The target was a MarR family protein from Actinomycetes.

Target sequence: MTASPSRGDRWTFLTNHARVLLHIARDPEVRLRDVAASIGITERATQAIVADLEAAGYLSRTRVGRRNRYTIDPTVALRHPSEADHPVGDLLDTFLHREDPPAAPASRDTAAREGERREVSGARRPEDLRT

Starting binder sequence: PSVDELEYYVLYRGEVDEGYEAIDEFAAASSGDARALVEQIRVLYNQYVALDAAVAAAGDEDDNGELSPENNARFQVIESSIRSTLRQLRALQ

The two are predicted to dock like this:
Amino acid sequence: MTASPSRGDRWTFLTNHARVLLHIARDPEVRLRDVAASIGITERATQAIVADLEAAGYLSRTRVGRRNRYTIDPTVALRHPSEADHPVGDLLDTFLHREDPPAAPASRDTAAREGERREVSGARRPEDLRT
Amino acid sequence: PSVDELEYYVLYRGEVDEGYEAIDEFAAASSGDARALVEQIRVLYNQYVALDAAVAAAGDEDDNGELSPENNARFQVIESSIRSTLRQLRALQ
């Protein structure tokens, strides 16, 4: 096995805040222990990230039986000024809708009909998401 | 070496191996009082990692990964001590 890469070679596009939010969006009743394991961070860091996301208004939690259930507000803007004209829902839609391949274009466009040239790309890329 | 980068890896990144790597790299670039402060951060980081492992192993106190008030306070003490040590380290640069 080769040695681990240097830290200068380990950059990634997403922060752990984004990863935690994506896991919660995928499963609103997820255990944070399982989120931590999936991302590869401590449970303590996961709790701190959830607290940050709650304080910023991206999510809230309620207790349902023995589990927390999270609710995400997809209308809250991304935090960095360069992306603040986008709601966080744009990020979530990009990653959550990619779990299944899109259907054939003609089939998928059952309501299209004529005159739908005004359609802009609905997928906004999260490549510029920063914290 | 960058104190901001060390802070990120030990307090915010949450990846244990990267935290130790950041500490090792900073320590290797340090001497004297700065080296002593980085070694103090290593001791505190050991305590953070040990507490996180103990909380994870207990499991029954925290149904959904929520920390009890007692465990949350223990983490806050360690993290505050790390922040204080980082401030001292910044003052040396």
């Amino acid at each position: 096995m080769t040695a681990s890469p240097s830290r200068g070679d380990r950059w990634t596009f997403l922060t752990n805040h984004a990863r935690v939010l994506l896991h919660i969006a995928r499963d609103p009743e997820v255990r944070l222990r399982d989120v931590a394991a999936s991302i590869g961070i401590t449970e303590r860091a996961t709790q701190a990230i959830v607290a940050d996301l709650e304080a910023a208004g991206y999510l809230s939690r309620t207790r349902v039986g023995r589990r927390n259930r999270y609710t995400i507000d997809p209308t809250v803007a991304l935090r960095h000024p360069s992306e603040a004209d986008h709601p966080v829902g744009d990020l979530l839609d990009t990653f959550l809708h990619r779990e299944d391949p899109p259907a054939a274009p003609a089939s998928r466009d059952t309501a299209a009909r004529e005159g739908e040239r005004r359609e802009v790309s609905g997928a906004r890329r999260p490549e510029d998401l920063r914290t | 070496p960058s104190v901001d980068e060390l802070e990120y890896y030990v307090l915010y990144r949450g990846e244990v191996d990267e935290g130790y790597e950041a500490i090792d790299e900073f320590a290797a670039a340090s001497s004297g009082d700065a080296r002593a402060l980085v070694e103090q951060i290593r001791v505190l980081y050991n305590q953070y990692v040990a507490l996180d492992a103990a909380v994870a192993a207990a499991g029954d106190e925290d149904d959904n990964g929520e920390l009890s008030p007692e465990n949350n306070a223990r983490f806050q003490v360690i993290e505050s001590s790390i922040r204080s040590t980082l401030r001292q380290l910044r003052a040396l640069q």

All structures and outcomes here reflect a computed view of the interface, and none was measured in a laboratory.

## Candidate 1

The binder edits L11->Y and D62->L replaced loop residues that had no steady contact with the target. Relative to the starting design, the pair was predicted to favor complex formation, and this became the running best.

Y11 still made no steady contact, but L62 packed against target E43, perhaps an easier neighbor for leucine than for another acid. The pose shifted, adding a salt bridge from binder E5 to target R10 and hydrogen bonds from binder E15 to target N16 and between the backbones of binder V16 and target G40.

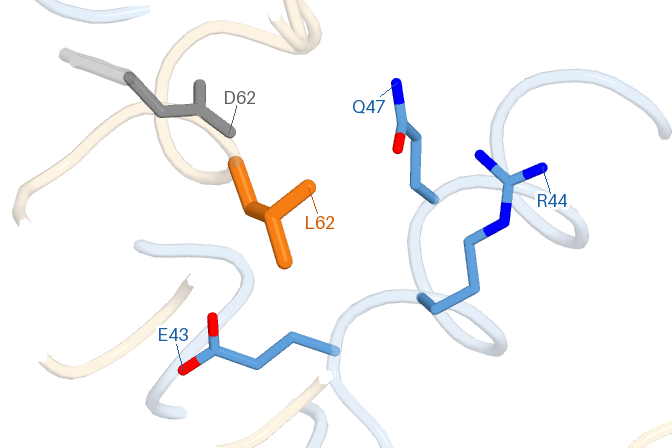
D62->L near target E43, R44 and Q47, with the old side chain gray, the new one orange and target residues blue. Each close-up shows one of several predicted models, with close polar atoms joined by dashes; some don't hold up in repeat predictions, and the text doesn't count them.

## Candidate 2

E18->K and A22->K altered helix 2 residues that grazed target R10, while F75->L, in helix 4, replaced a ring lying against target R44. With these edits introduced, the computed verdict for binding was severe impairment.

No reliable pose emerged. The lysines may have repelled target R10, and leucine may have offered target R44 a poorer surface than a flat ring.

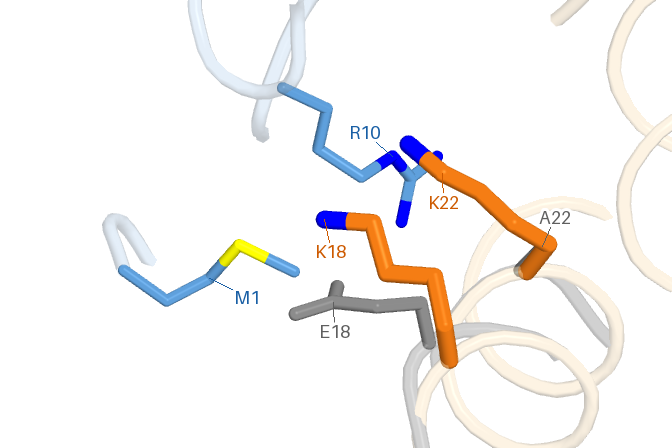
E18->K and A22->K with target M1 and R10.

## Candidate 3

D63->N and E66->N neutralized acids in the loop between binder helices 3 and 4. D63 had formed a salt bridge with target R31 and hydrogen bonds to the backbone of target L32 and R33, and E66 had paired with target R63. The predicted effect on target engagement was a large reduction from the running best.

The binder could not be placed with confidence. Amides can hydrogen-bond but cannot form salt bridges, which plausibly mattered on this arginine-rich surface.

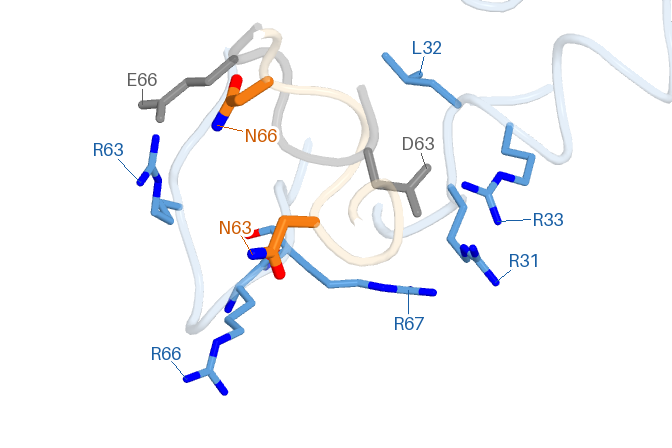
D63->N and E66->N with target R31, L32, R33 and R63.

## Candidate 4

G14->R added a side chain to a loop that brushed target N16 and I41, and E25->L removed a helix 2 salt bridge to target R10. The modelled interaction lost much strength against the running best.

In a shifted pose, R14 packed on target A45 but lay near the like charge of target R44, while L25 met target M1. Binder E5 also lost its bridge to target R10. Added repulsion and lost charge pairing could both have contributed.

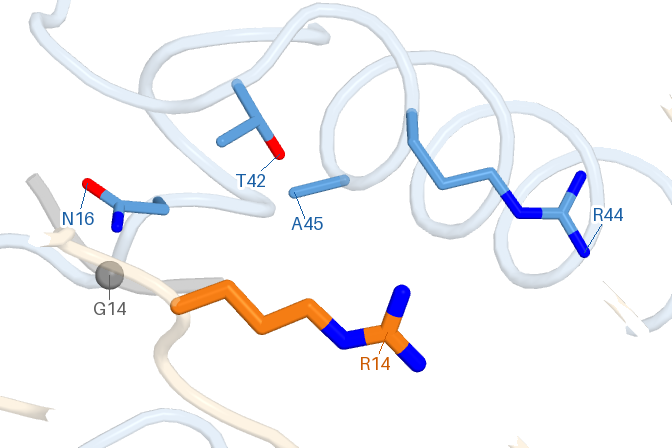
G14->R with target N16, T42, R44 and A45.

## Candidate 5

V16->T changed a helix 2 residue that packed on target I41 and shared a backbone hydrogen bond with target G40. L62->M changed the loop residue resting on target E43. The prediction was that these edits left the binder holding the target far less tightly.

The pose became uncertain. Threonine's hydroxyl may have suited the nonpolar target I41 poorly, though the more flexible methionine could also have been responsible.

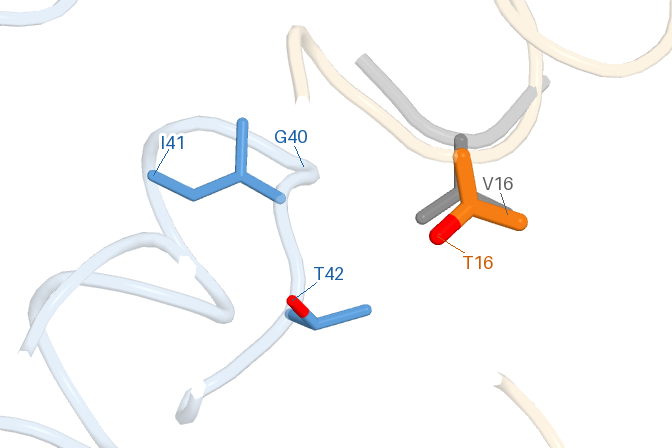
V16->T with target G40, I41 and T42.

## Candidate 6

E15->F and L62->Y put aromatic rings into the binder's loops. E15 had hydrogen-bonded to target N16 and paired with target R19, and L62 had packed on target E43. Relative to the running best, the edits seemed to disfavor the modelled complex.

F15 packed on target I39 and Y62 on target E43 and R44, while binder D52 lost its packing on target E43. The rings found partners, but their bulk may have disturbed the neighboring fit.

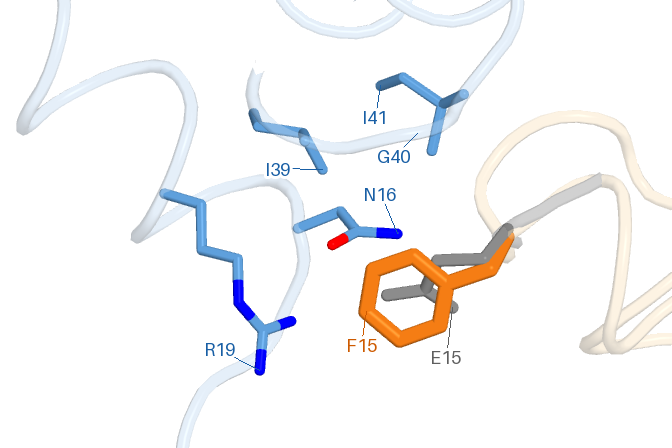
E15->F with target N16, R19 and I39.

## Candidate 7

D63->Q replaced the loop acid that engaged target R31, L32 and R33, and F75->L again removed the ring from target R44. Once both were introduced, the prediction for binding was marked impairment.

No dependable pose was found. Glutamine is neutral and longer than aspartate, so it may have missed the close polar fit, but its effect could not be separated from the loss of the ring.

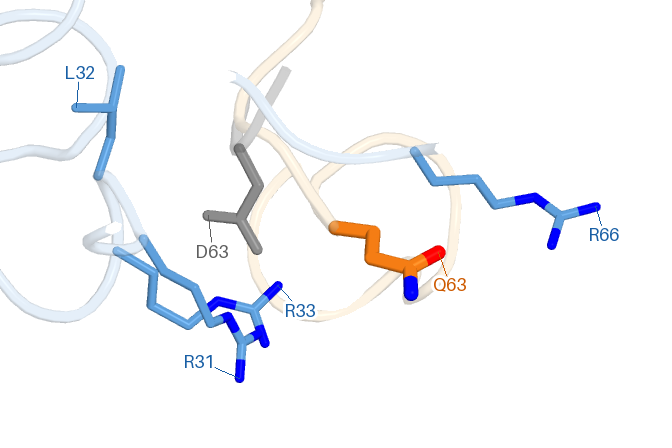
D63->Q with target R31, L32, R33 and R66.

## Candidate 8

Y8->D changed a helix 1 residue that only skimmed target N16, and E79->P replaced a helix 4 acid paired with target R44. Computed target engagement fell far below that of the running best.

The binder had no well-defined placement. Proline both removes the charge and tends to break helices, so the damage may have reached the binder's fold, to which Y8 might also have contributed.

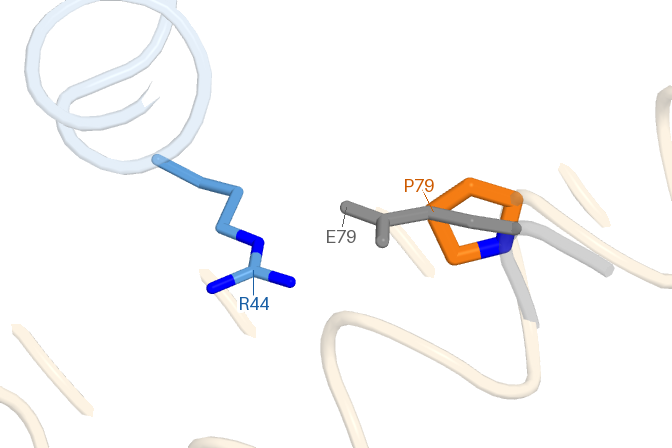
E79->P with target R44.

## Candidate 9

D52->A shortened a binder helix 3 residue that packed on target T42 and E43 and hydrogen-bonded to the backbone of target E43 and R44. E66->M removed the loop's salt bridge to target R63. The variant's predicted interaction lost strength against the running best.

The pose shifted, A52 kept only the packing on target T42, and M66 made glancing contacts. The aspartate had probably capped exposed backbone NH groups at the start of a target helix, which alanine cannot do.

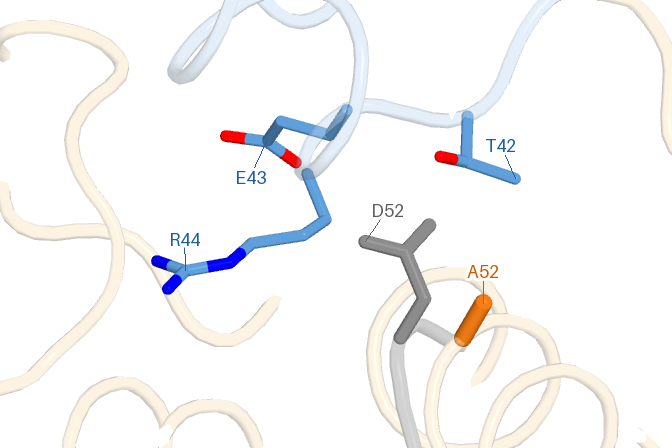
Binder D52->A with target T42, E43 and R44.

## Candidate 10

A56->K altered a helix 3 residue whose backbone hydrogen-bonded to target R33. In the following loop, D63->S removed the acid at target R31, L32 and R33, and L67->R replaced a residue lightly touching target R44 and Q47. By the prediction, the binder was left binding far less tightly.

No convincing pose remained. Every edit made the binder more positive opposite target arginines, so electrostatic mismatch was a likely cause.

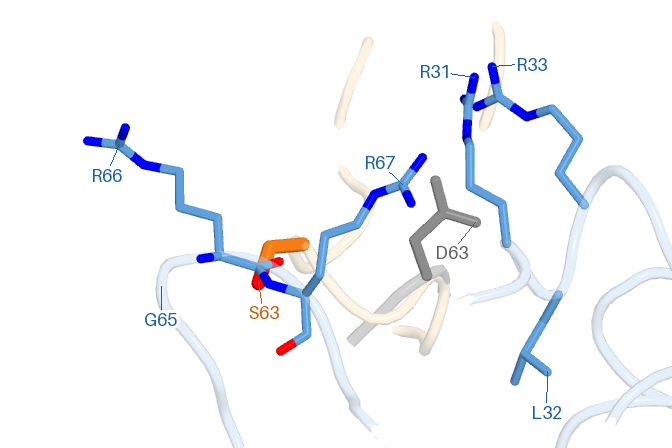
D63->S with target R31, L32, R33 and R66.

## Candidate 11

The loop edits N64->H and E66->Q replaced a residue whose backbone hydrogen-bonded to target N68 and the acid paired with target R63. Relative to the running best, they appeared to leave predicted complex formation about the same, and they were not kept.

H64 hydrogen-bonded to target R63 and packed on it and on target R66, while Q66 merely brushed target Q47. Either histidine compensated for the lost salt bridge or that bridge had mattered little.

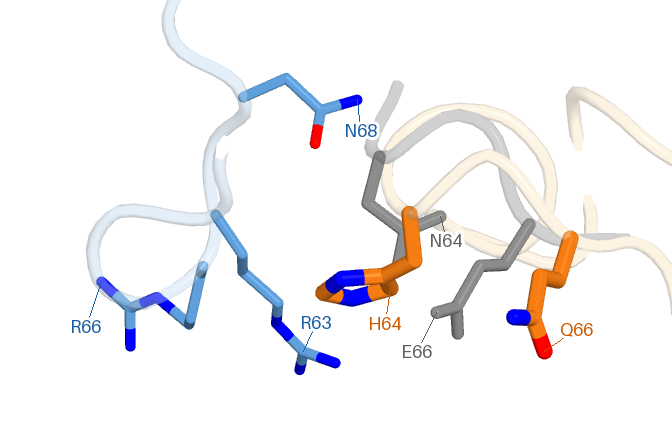
N64->H and E66->Q with target R63, R66 and N68.

## Candidate 12

Y48->Q replaced a helix 3 ring that hydrogen-bonded to target T42 and packed on target T42 and R44. E79->W removed the helix 4 salt bridge to target R44. With the pair in place, the computed verdict was a large impairment of binding.

The binder adopted a different pose, with Q48 touching target R44 and W79 finding no steady partner. Losing both a ring and an acid around that arginine probably loosened a central anchor.

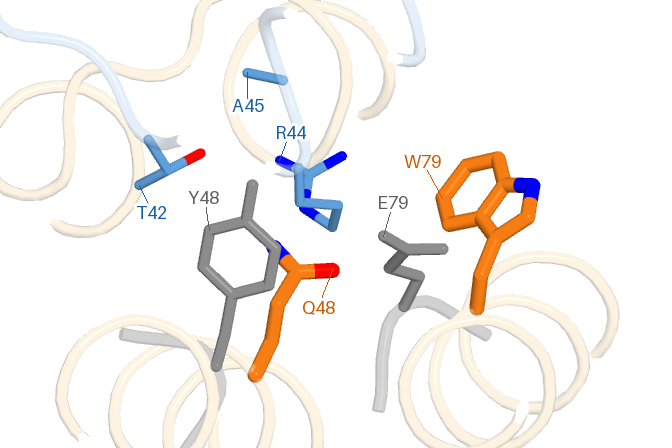
Y48->Q and E79->W with target T42, R44 and A45.

## Candidate 13

E61->D shortened a loop residue with no steady target contact, and L67->D put an acid where leucine had grazed target R44 and Q47. Predicted target engagement improved, and the candidate became the running best.

D67 formed a salt bridge with target R44, D61 lightly touched target R66, and binder L62 now packed on target R66. The new charge pair was the likeliest explanation, consistent with the poor showing of the candidate carrying arginine at 67, although neither edit was tried alone.

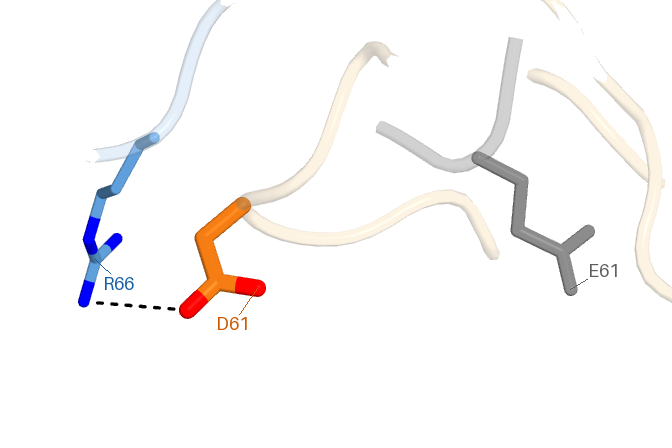
E61->D with target R66.

## Candidate 14

R13->N replaced a loop residue that packed on target A45 but sat near the like charge of target R44. E15->S gave up polar contacts with target N16 and R19, and A56->S changed a helix 3 residue barely reaching target R33 and E43. The modelled interaction gained strength, making this the running best.

N13 and S15 made only light contacts, while S56 hydrogen-bonded to target E43. Binder Y12 gained packing on target A45 and a backbone hydrogen bond to target N16. Less repulsion and smaller side chains may have let the loop settle, and the salt bridge from position 15 was evidently dispensable in this setting.

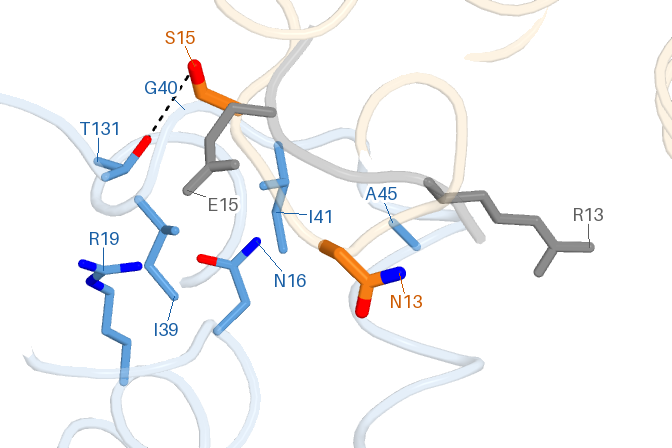
E15->S and R13->N with target N16, R19, I39, G40, I41 and A45.

## Candidate 15

Y12->R replaced a loop ring that packed on target A45, A48 and I49 and hydrogen-bonded to target D52. D63->N changed the acid that now packed on target R31 and L32 and hydrogen-bonded to the backbone of target L32 and N68. The edits were expected to leave the binder binding less tightly.

R12 formed a salt bridge with target D52 but lost target I49, and N63 had no steady contact. The new charge pair apparently did not make up for these losses.

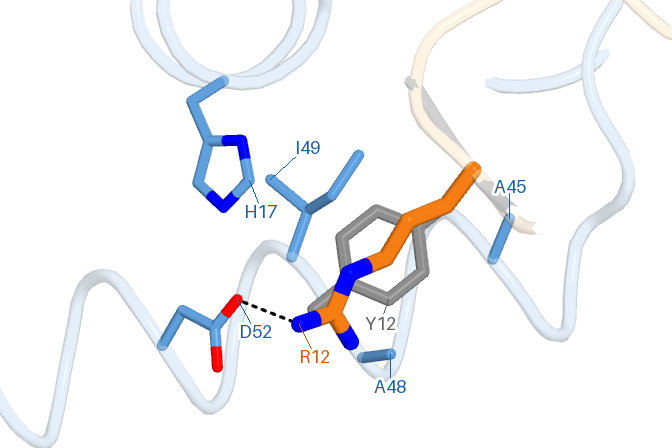
Y12->R with target H17, A45, A48, I49 and D52.

## Candidate 16

E25->K reversed the helix 2 charge paired with target R10, E66->Y enlarged a loop residue grazing target Q47, and F75->M replaced the ring on target R44. Relative to the running best, the set was computed to disfavor complex formation.

K25 made no steady contact, whereas Y66 packed on target E43 and R44 and M75 stayed on target R44. The pose shifted, and binder E5 and Y9 lost their contacts with target R10. Charge reversal may have unsettled that end of the interface.

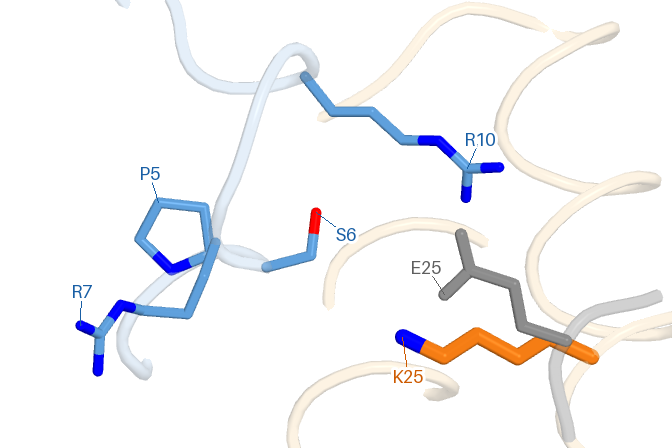
E25->K with target P5, S6, R7 and R10.

## Candidate 17

E5->D shortened the helix 1 acid paired with target R7 and R10, and binder D52->Q replaced the aspartate bonded to the backbone of target E43 and R44. With these introduced, binding was predicted to be greatly impaired.

D5 scarcely reached target R7, and Q52 packed on target T42 and R44 without the backbone hydrogen bonds. Binder Y12 also lost target I49 and D52. Both edits were chemically modest, suggesting that exact reach mattered at one or both sites.

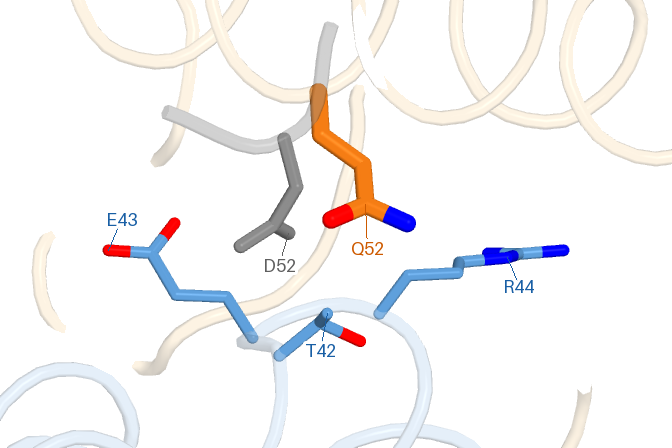
Binder D52->Q with target T42, E43 and R44.

## Candidate 18

E21->L changed a helix 2 acid at the fringe of target R10, while F75->V and E79->D shrank the helix 4 residues that packed on and paired with target R44. The computed effect on target engagement was a steep reduction.

No trustworthy pose was obtained. The shorter side chains may have fallen short of target R44, and both also favor helices less than those they replaced.

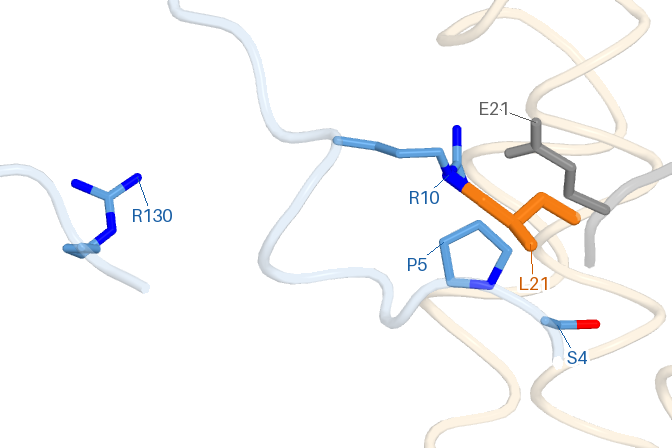
E21->L with target S4, P5, R10 and R130.

## Candidate 19

S2->Q altered a residue near the binder's N-terminus that brushed target R7, and Y12->F removed the hydroxyl bonded to target D52. The predicted interaction roughly kept the strength of the running best, which stayed unchanged.

Q2 had no steady contact. In a shifted pose, F12 retained the backbone hydrogen bond to target N16 and packed on target T42 and A45, suggesting that the hydroxyl was not essential.

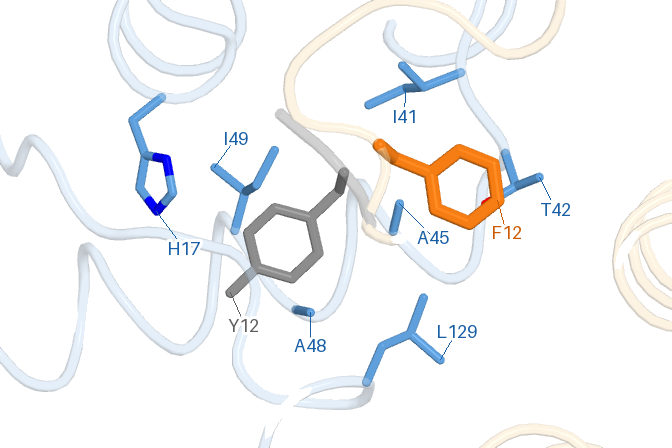
Y12->F with target T42, A45, A48 and I49.

## The final design

Candidate 14 was the best overall, carrying L11->Y, R13->N, E15->S, A56->S, E61->D, D62->L and L67->D. It was predicted to bind far better than the starting design, with a confidently modelled interface.

Final binder sequence: PSVDELEYYVYYNGSVDEGYEAIDEFAAASSGDARALVEQIRVLYNQYVALDAAVSAAGDDLDNGEDSPENNARFQVIESSIRSTLRQLRALQ

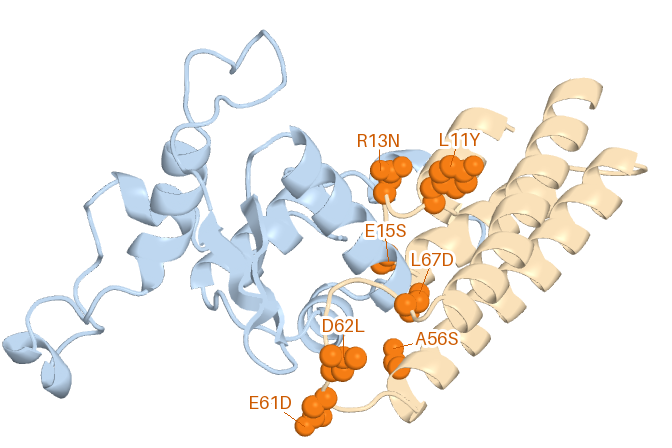
The final complex, with the target pale blue, the binder pale orange and side chains that differ from the start as orange spheres.

The predictions favored an acidic binder with well-placed rings, although edits always came in groups, so each preference is an inference. Around target R44, they favored aromatic packing from binder Y48 and F75 and salt bridges from D67 and E79. Binder D52 supplied a short acid for the backbone of target E43 and R44, and S56 a small hydrogen-bonding partner for target E43.

Elsewhere, they favored glutamates at binder positions 5 and 25 for the target R7 and R10 patch, aspartate at 63 beside target R31 and L32, and leucine at 62 on target R66. A ring at binder position 12 suited target A45, as did valine at 16 for target I41, with small neutral residues between them. Positions 64 and 66 tolerated a paired change.

The predictions argued against positive charges facing the target's arginines, bulky rings at binder positions 15 and 62 together, proline in helix 4, and changes to the length or charge of the anchoring acids.